Student: The target is the KH-like domain of the GTPase Der from Hyphomonas neptunium: ARAKTGDLNRWLRHTVEHHPPPSVQGKRIKPRYMAQMKARPPTFVLIASRGDQMPEGYKRYLVNGIREAFDMHGVPIRLFVRQGK

The starting binder is a nanobody: QLQLVESGGGLVQAGGSMRLSCAASGTSPIASMGWHRQAPGKQRELVAKITDFTTRYDDSVKGRFTISRDNTKNTVYLQMNSLKVEDTAVYYCAARDVPDFTRLYWGQGTQVTVSS

Predicted structure:
Amino acid sequence: ARAKTGDLNRWLRHTVEHHPPPSVQGKRIKPRYMAQMKARPPTFVLIASRGDQMPEGYKRYLVNGIREAFDMHGVPIRLFVRQGK
Amino acid sequence: QLQLVESGGGLVQAGGSMRLSCAASGTSPIASMGWHRQAPGKQRELVAKITDFTTRYDDSVKGRFTISRDNTKNTVYLQMNSLKVEDTAVYYCAARDVPDFTRLYWGQGTQVTVSS
């Protein structure tokens, strides 16, 4: 399964706006951009400021949201978070 | 929290059409809405689901049923055409909200009966 990049980033923007990542050590984690790297299994890379400090709970929130929005049930979803500007 | 209210069920002759509606209310944004059905002696099964980005239909209803939403995305519809006796079931509206993508909210169900 593959999501269009534009749809994925519109979804990301709305999802983060509704429920942003918690601050870590008083500093914000700011998701910037997401891309799907592979379709089998669906594999995503999220670029985020301070992304290396993103809590696992928030990563699960994003994975669950991708699964629902893009109908990727019944398959493993991989999400890698990379630090970026 | 979401509350779901279905309407539109009833009795229809085979080959006929029927439209179901489901209105969602509550404080949470909606991630997905859809319809499931349960025939006597069978398990509840997905019929159709809609999100901002995807639609999904069970193979047995493709080409005959259409899922849609109104502009607010709080009301979902199921247009059922070319109805068959095997479509007879209780139809349940279902939804997931954004904060907890794993919790499925259900309506009370509405009976659809297709007579030959």

Where does it sit?

Tutor: On a mostly helical surface, including target Trp11, Tyr61 and the stretch from Asn64 to His73. Numbering is sequential along each chain, with no antibody scheme. Every structure and binding outcome here is computed rather than measured.

Student: How's binding affected by Phe53Met, Arg56Tyr and Pro99Ala in the nanobody?

Tutor: Very negatively, by prediction. In CDR2, Phe53 originally rests against target Asp7, Trp11, Ala69 and Phe70, and Arg56 forms a salt bridge with target Asp71. CDR3's Pro99 grazes target Tyr61. The mutant cannot be placed reliably, so its contacts are unknown.

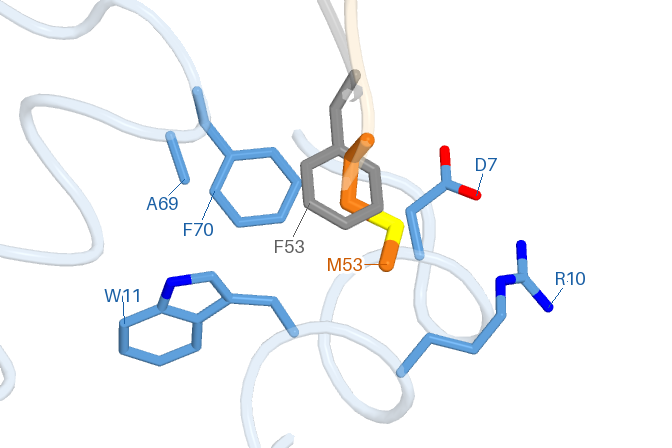
Phe53Met, old side chain gray and new orange, with target Asp7, Trp11 and Phe70 in blue. Dashes in these pictures mark polar contacts in a single prediction; the description keeps to bonds found in a majority of the models.

Student: Is binding increased, decreased or unchanged by Thr54Gln, Phe101Ser and Thr102Ser?

Tutor: Predicted binding is greatly decreased. Gln54 loses threonine's hydrogen bond to the target's Ala69 backbone. In CDR3, Phe101 covers target Tyr61, Asn64 and Gly65, a patch the small serine hardly reaches, and Ser102 loses a faint touch on target Asn64.

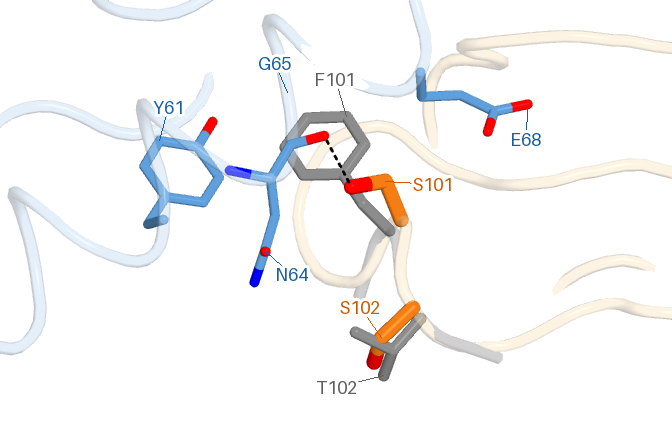
Phe101Ser and Thr102Ser with target Tyr61, Asn64 and Gly65.

Student: Do Phe53Ile, Thr54Phe and Thr102His damage binding?

Tutor: They do; modelled binding suffers badly, and no trustworthy pose emerges. Replacing both Phe53's ring and Thr54's hydroxyl may undo CDR2's fit around target Ala69 and Phe70.

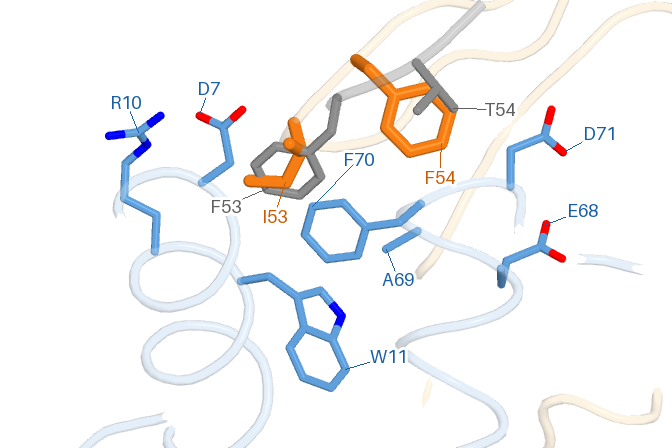
Phe53Ile and Thr54Phe with target Trp11, Ala69 and Phe70.

Student: Do Thr51Met, Thr54Asn and Arg96Tyr raise binding?

Tutor: They don't; they are predicted to lower it sharply. Both threonines hydrogen-bond to the target's Ala69 backbone, whereas their replacements contact its Asp71. Neutral Tyr96 cannot keep the salt bridge to target Glu68. Binder Lys49 also loses its bonds to target Asp71 and His73, and binder Phe53 leaves target Trp11.

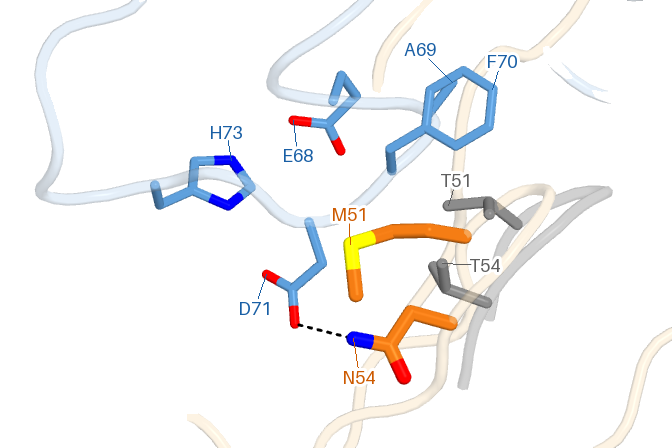
Thr54Asn and Thr51Met with target Ala69 and Asp71.

Student: If built, would a mutant with Arg96Gly, Pro99Asn and Phe101His beat the starting design?

Tutor: Probably not; they are predicted to be about even. Gly96 gives up the bridge to target Glu68, but His101's ring covers the same patch as phenylalanine. Asn99 makes only glancing contacts, while binder Val98 gains a backbone hydrogen bond to target Tyr61, perhaps compensating.

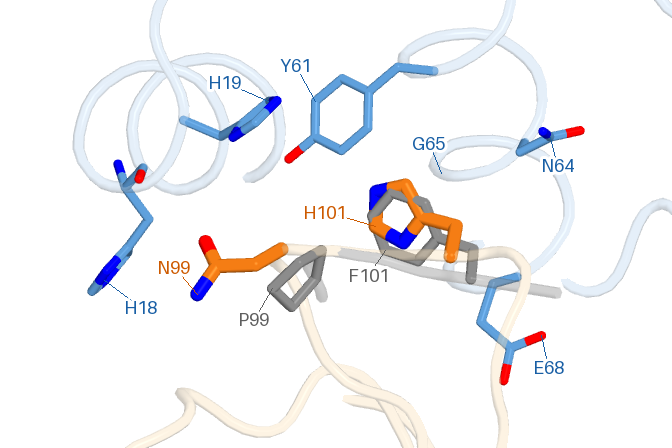
Phe101His and Pro99Asn with target His18, Tyr61 and Asn64.

Student: How's binding affected by Thr54Val, Arg96Lys and Phe101Tyr?

Tutor: Positively, in the model, making this the best design so far. Tyr101 keeps the ring's contacts and adds target Glu68, with which Lys96 still pairs. Val54 stays against target Phe70 without threonine's hydrogen bond, so that bond appears dispensable. No single substitution can take the credit.

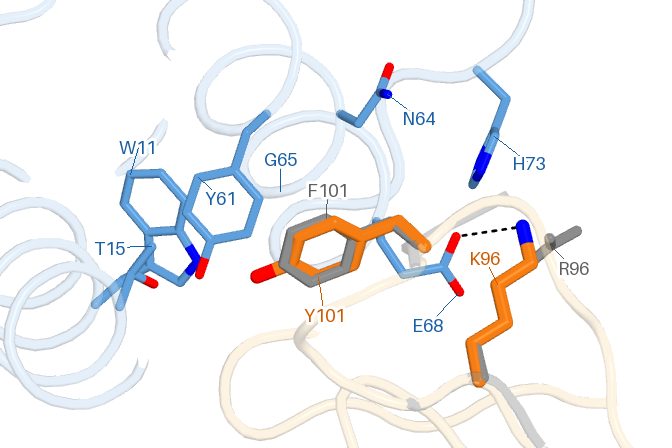
Phe101Tyr and Arg96Lys with target Tyr61 and Glu68.

Student: On that new background, how would you classify Ser32Val, Phe53Ile and Val98Leu?

Tutor: As a large decrease in predicted binding. In CDR1, Val32 lacks the hydroxyl that bonds to target Glu68. Ile53 no longer reaches target Trp11, and Leu98 trades packing against target His18 for a brush with its Tyr61. Binder Lys49 also loses its bonds to target Glu68 and His73.

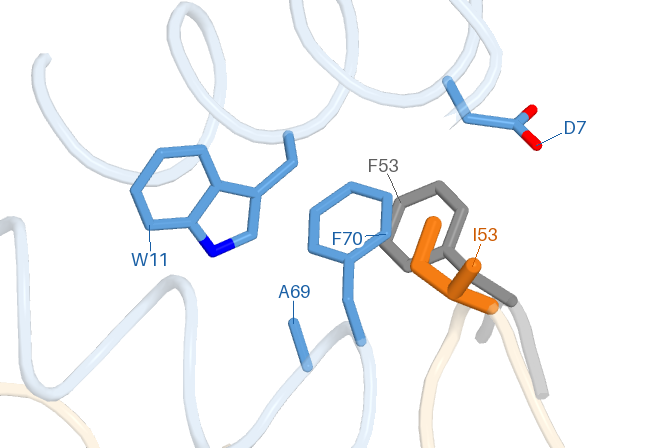
Phe53Ile with target Asp7, Trp11, Ala69 and Phe70.

Student: Do Lys96Thr and Asp100Asn damage binding?

Tutor: They don't; predicted binding improves, and both are kept. Thr96 replaces the salt bridge to target Glu68 with a hydrogen bond. Binder Tyr101 gains hydrogen bonds to target Trp11 and Thr15, and binder Pro99 meets target His19. Position 100 has no stable contact before or after, so the loop may simply settle better.

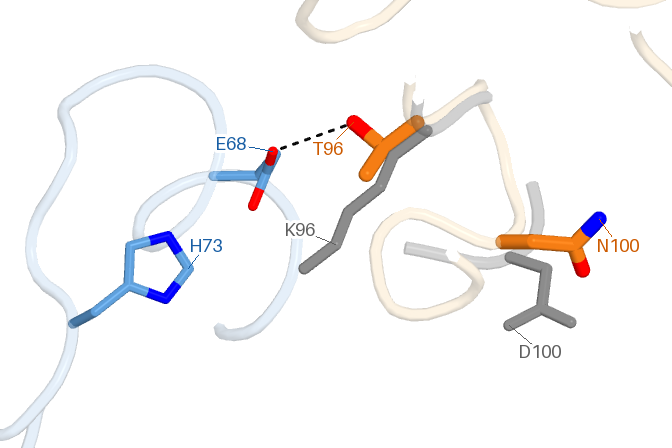
Lys96Thr and Asp100Asn with target Glu68 and His73.

Student: Do Asp97Thr, Pro99Lys and Leu104Thr raise binding?

Tutor: They do, by prediction, and all carry forward. The effect looks indirect: positions 97 and 104 make no lasting contact either way, and Lys99 only skims target His19 and Tyr61, where proline packed. However, binder Val98 gains a backbone hydrogen bond to target Tyr61, and binder Tyr101 nestles against target Trp11 and Thr15.

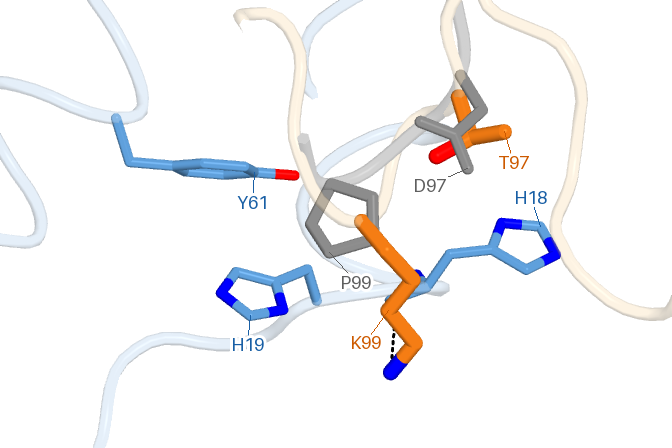
Pro99Lys and Asp97Thr with target His18, His19 and Tyr61.

Student: Would a mutant with Pro29Thr, Phe53His and Val54Trp beat the best design so far?

Tutor: Probably not; it is expected to fall short. Thr29 keeps proline's contact with target His18, and Trp54 adds hydrogen bonds to the target backbone at Glu68 and Ala69. But the smaller, more polar His53 loses target Arg10 and Trp11, which may outweigh those gains.

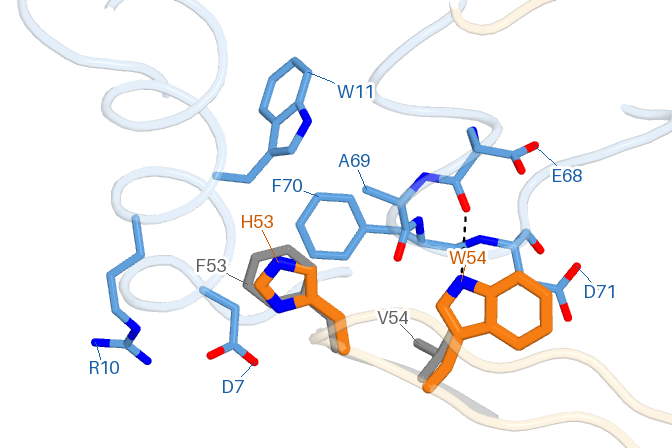
Phe53His and Val54Trp with target Arg10, Trp11 and Ala69.

Student: How's binding affected by Tyr101Phe and Thr102Val?

Tutor: It isn't, really, in the prediction, so neither is kept. Phe101 loses the hydrogen bonds to target Trp11 and Thr15 but retains most of the packing, and Val102 lies against target Asn64 as threonine does. The ring seems to matter more than its hydroxyl.

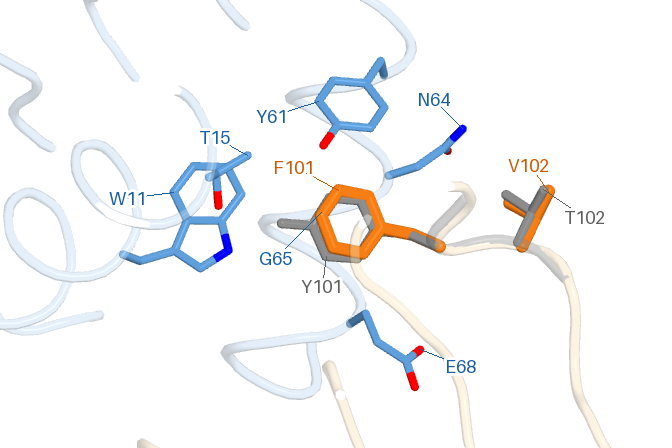
Tyr101Phe and Thr102Val with target Trp11, Thr15 and Asn64.

Student: Is binding increased, decreased or unchanged by Phe53Pro, Val98Asn and Tyr101Val?

Tutor: Computed binding is heavily decreased. Both binder rings that meet target Trp11 are removed, a plausible cause, though the pose is too uncertain to show new contacts.

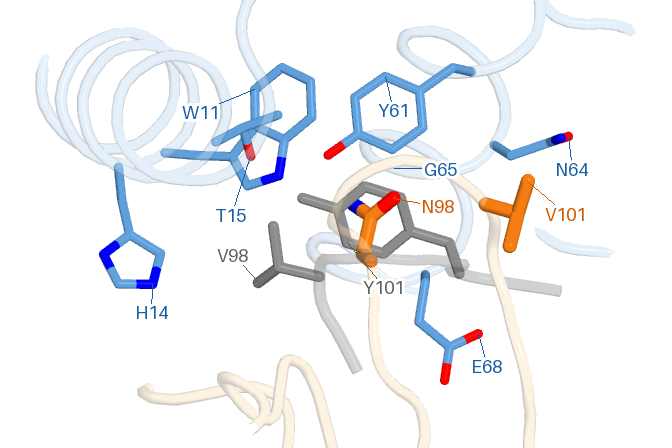
Tyr101Val and Val98Asn, laid onto the earlier design's pose, with target Trp11 and Tyr61.

Student: Do Arg56Lys, Val98Leu and Tyr101Arg damage binding?

Tutor: They do; predicted binding suffers severely. Lys56 preserves the bridge to target Asp71, and Leu98 adds contacts with target His14 and His18. Arg101 gains a salt bridge to target Glu68 but leaves its Trp11 and Asn64, suggesting that charge pairing cannot replace a broad ring here.

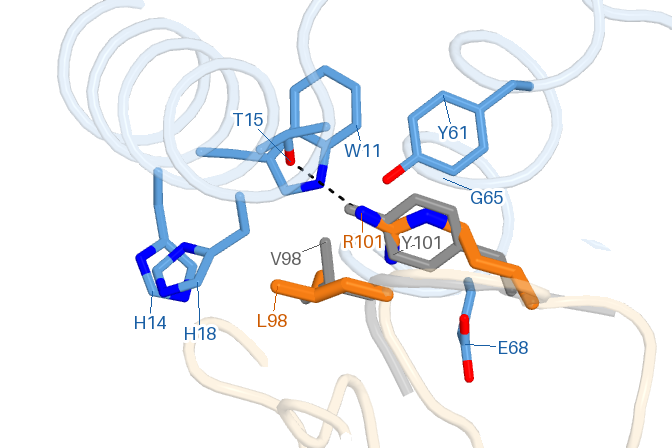
Tyr101Arg and Val98Leu with target Trp11, His18 and Glu68.

Student: Do Arg56Asn, Tyr101Asp and Thr102Ser raise binding?

Tutor: They don't; modelled binding drops steeply. Asn56 exchanges the bridge to target Asp71 for a hydrogen bond. Asp101 sheds nearly all of tyrosine's contacts and, like Ser102, merely grazes target Asn64. Its negative charge may also sit poorly near target Glu68.

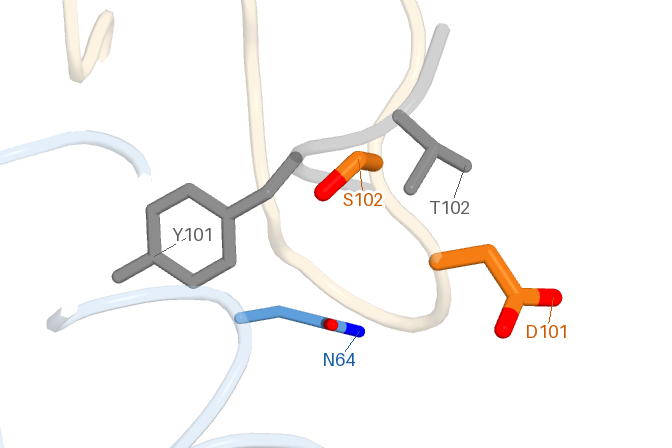
Tyr101Asp and Thr102Ser with target Asn64, the old binder laid onto the new pose.

Student: Would a mutant with Ser32Asn, Phe53Leu and Arg56Ser beat the best design so far?

Tutor: Probably not; it is predicted to fall far short. It alters the hydrogen-bond partner of target Glu68, the ring beside target Trp11 and the charge facing target Asp71. No dependable pose is available to show which matters most.

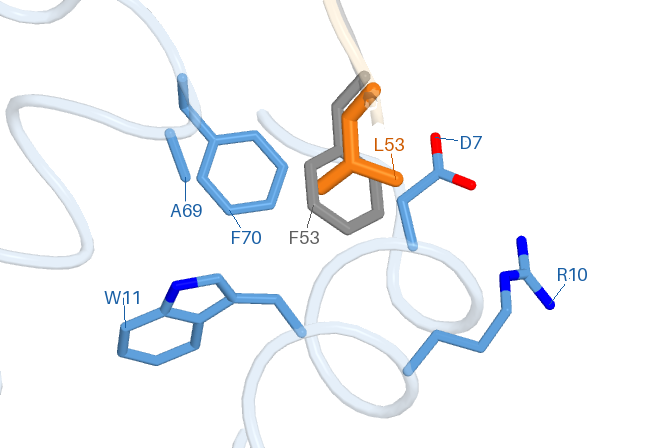
Phe53Leu with target Arg10, Trp11 and Phe70.

Student: How's binding affected by Val54Ser, Thr96Arg and Tyr101Phe?

Tutor: Hardly at all, by prediction, so they aren't adopted. Ser54 restores the hydrogen bond to the target's Ala69 backbone, Arg96 swaps a hydrogen bond for a salt bridge with target Glu68, and Phe101 again keeps most of the ring's packing.

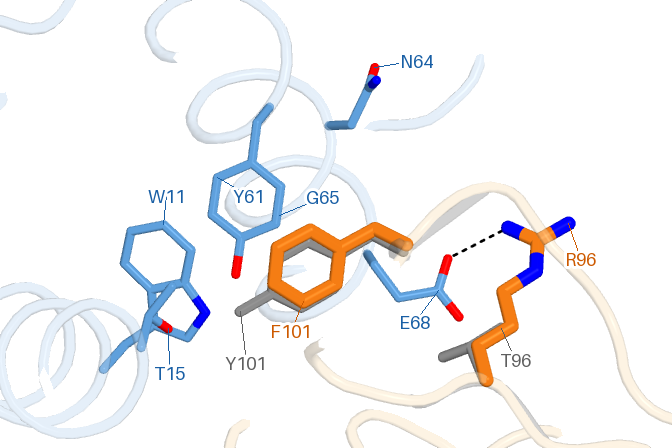
Tyr101Phe and Thr96Arg with target Trp11, Tyr61 and Glu68.

Student: Which design is best overall?

Tutor: The one carrying Thr54Val, Arg96Thr, Asp97Thr, Pro99Lys, Asp100Asn, Phe101Tyr and Leu104Thr. It has a confidently modelled interface and is predicted to bind far better than the start: QLQLVESGGGLVQAGGSMRLSCAASGTSPIASMGWHRQAPGKQRELVAKITDFVTRYDDSVKGRFTISRDNTKNTVYLQMNSLKVEDTAVYYCAATTVKNYTRTYWGQGTQVTVSS

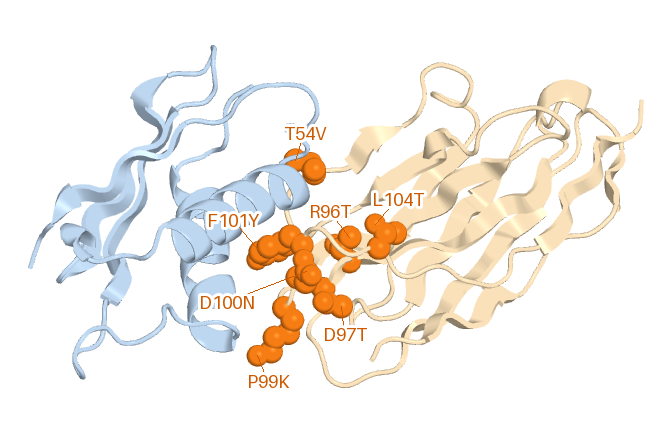
The final complex, target pale blue and binder pale orange, with side chains that differ from the start as orange spheres.

Student: What does this target want from a binder?

Tutor: The predictions favor two aromatic anchors: Phe53 against target Trp11, Ala69 and Phe70, and tyrosine or phenylalanine at 101 across target Trp11, Thr15, Tyr61, Asn64 and Gly65. Around them, binder Ser32 and Thr51 supply small hydrogen-bonding side chains, while Lys49 and Arg56 offer positive charge to the acidic patch of target Glu68 and Asp71. Binder position 54 accepts small residues, and 96 accepts threonine or a basic side chain.

They disfavor small or charged residues at 101 and every replacement tried for Phe53. Since substitutions always come in groups, these preferences are inferences, but they point to preserving ring packing before adding polar bonds.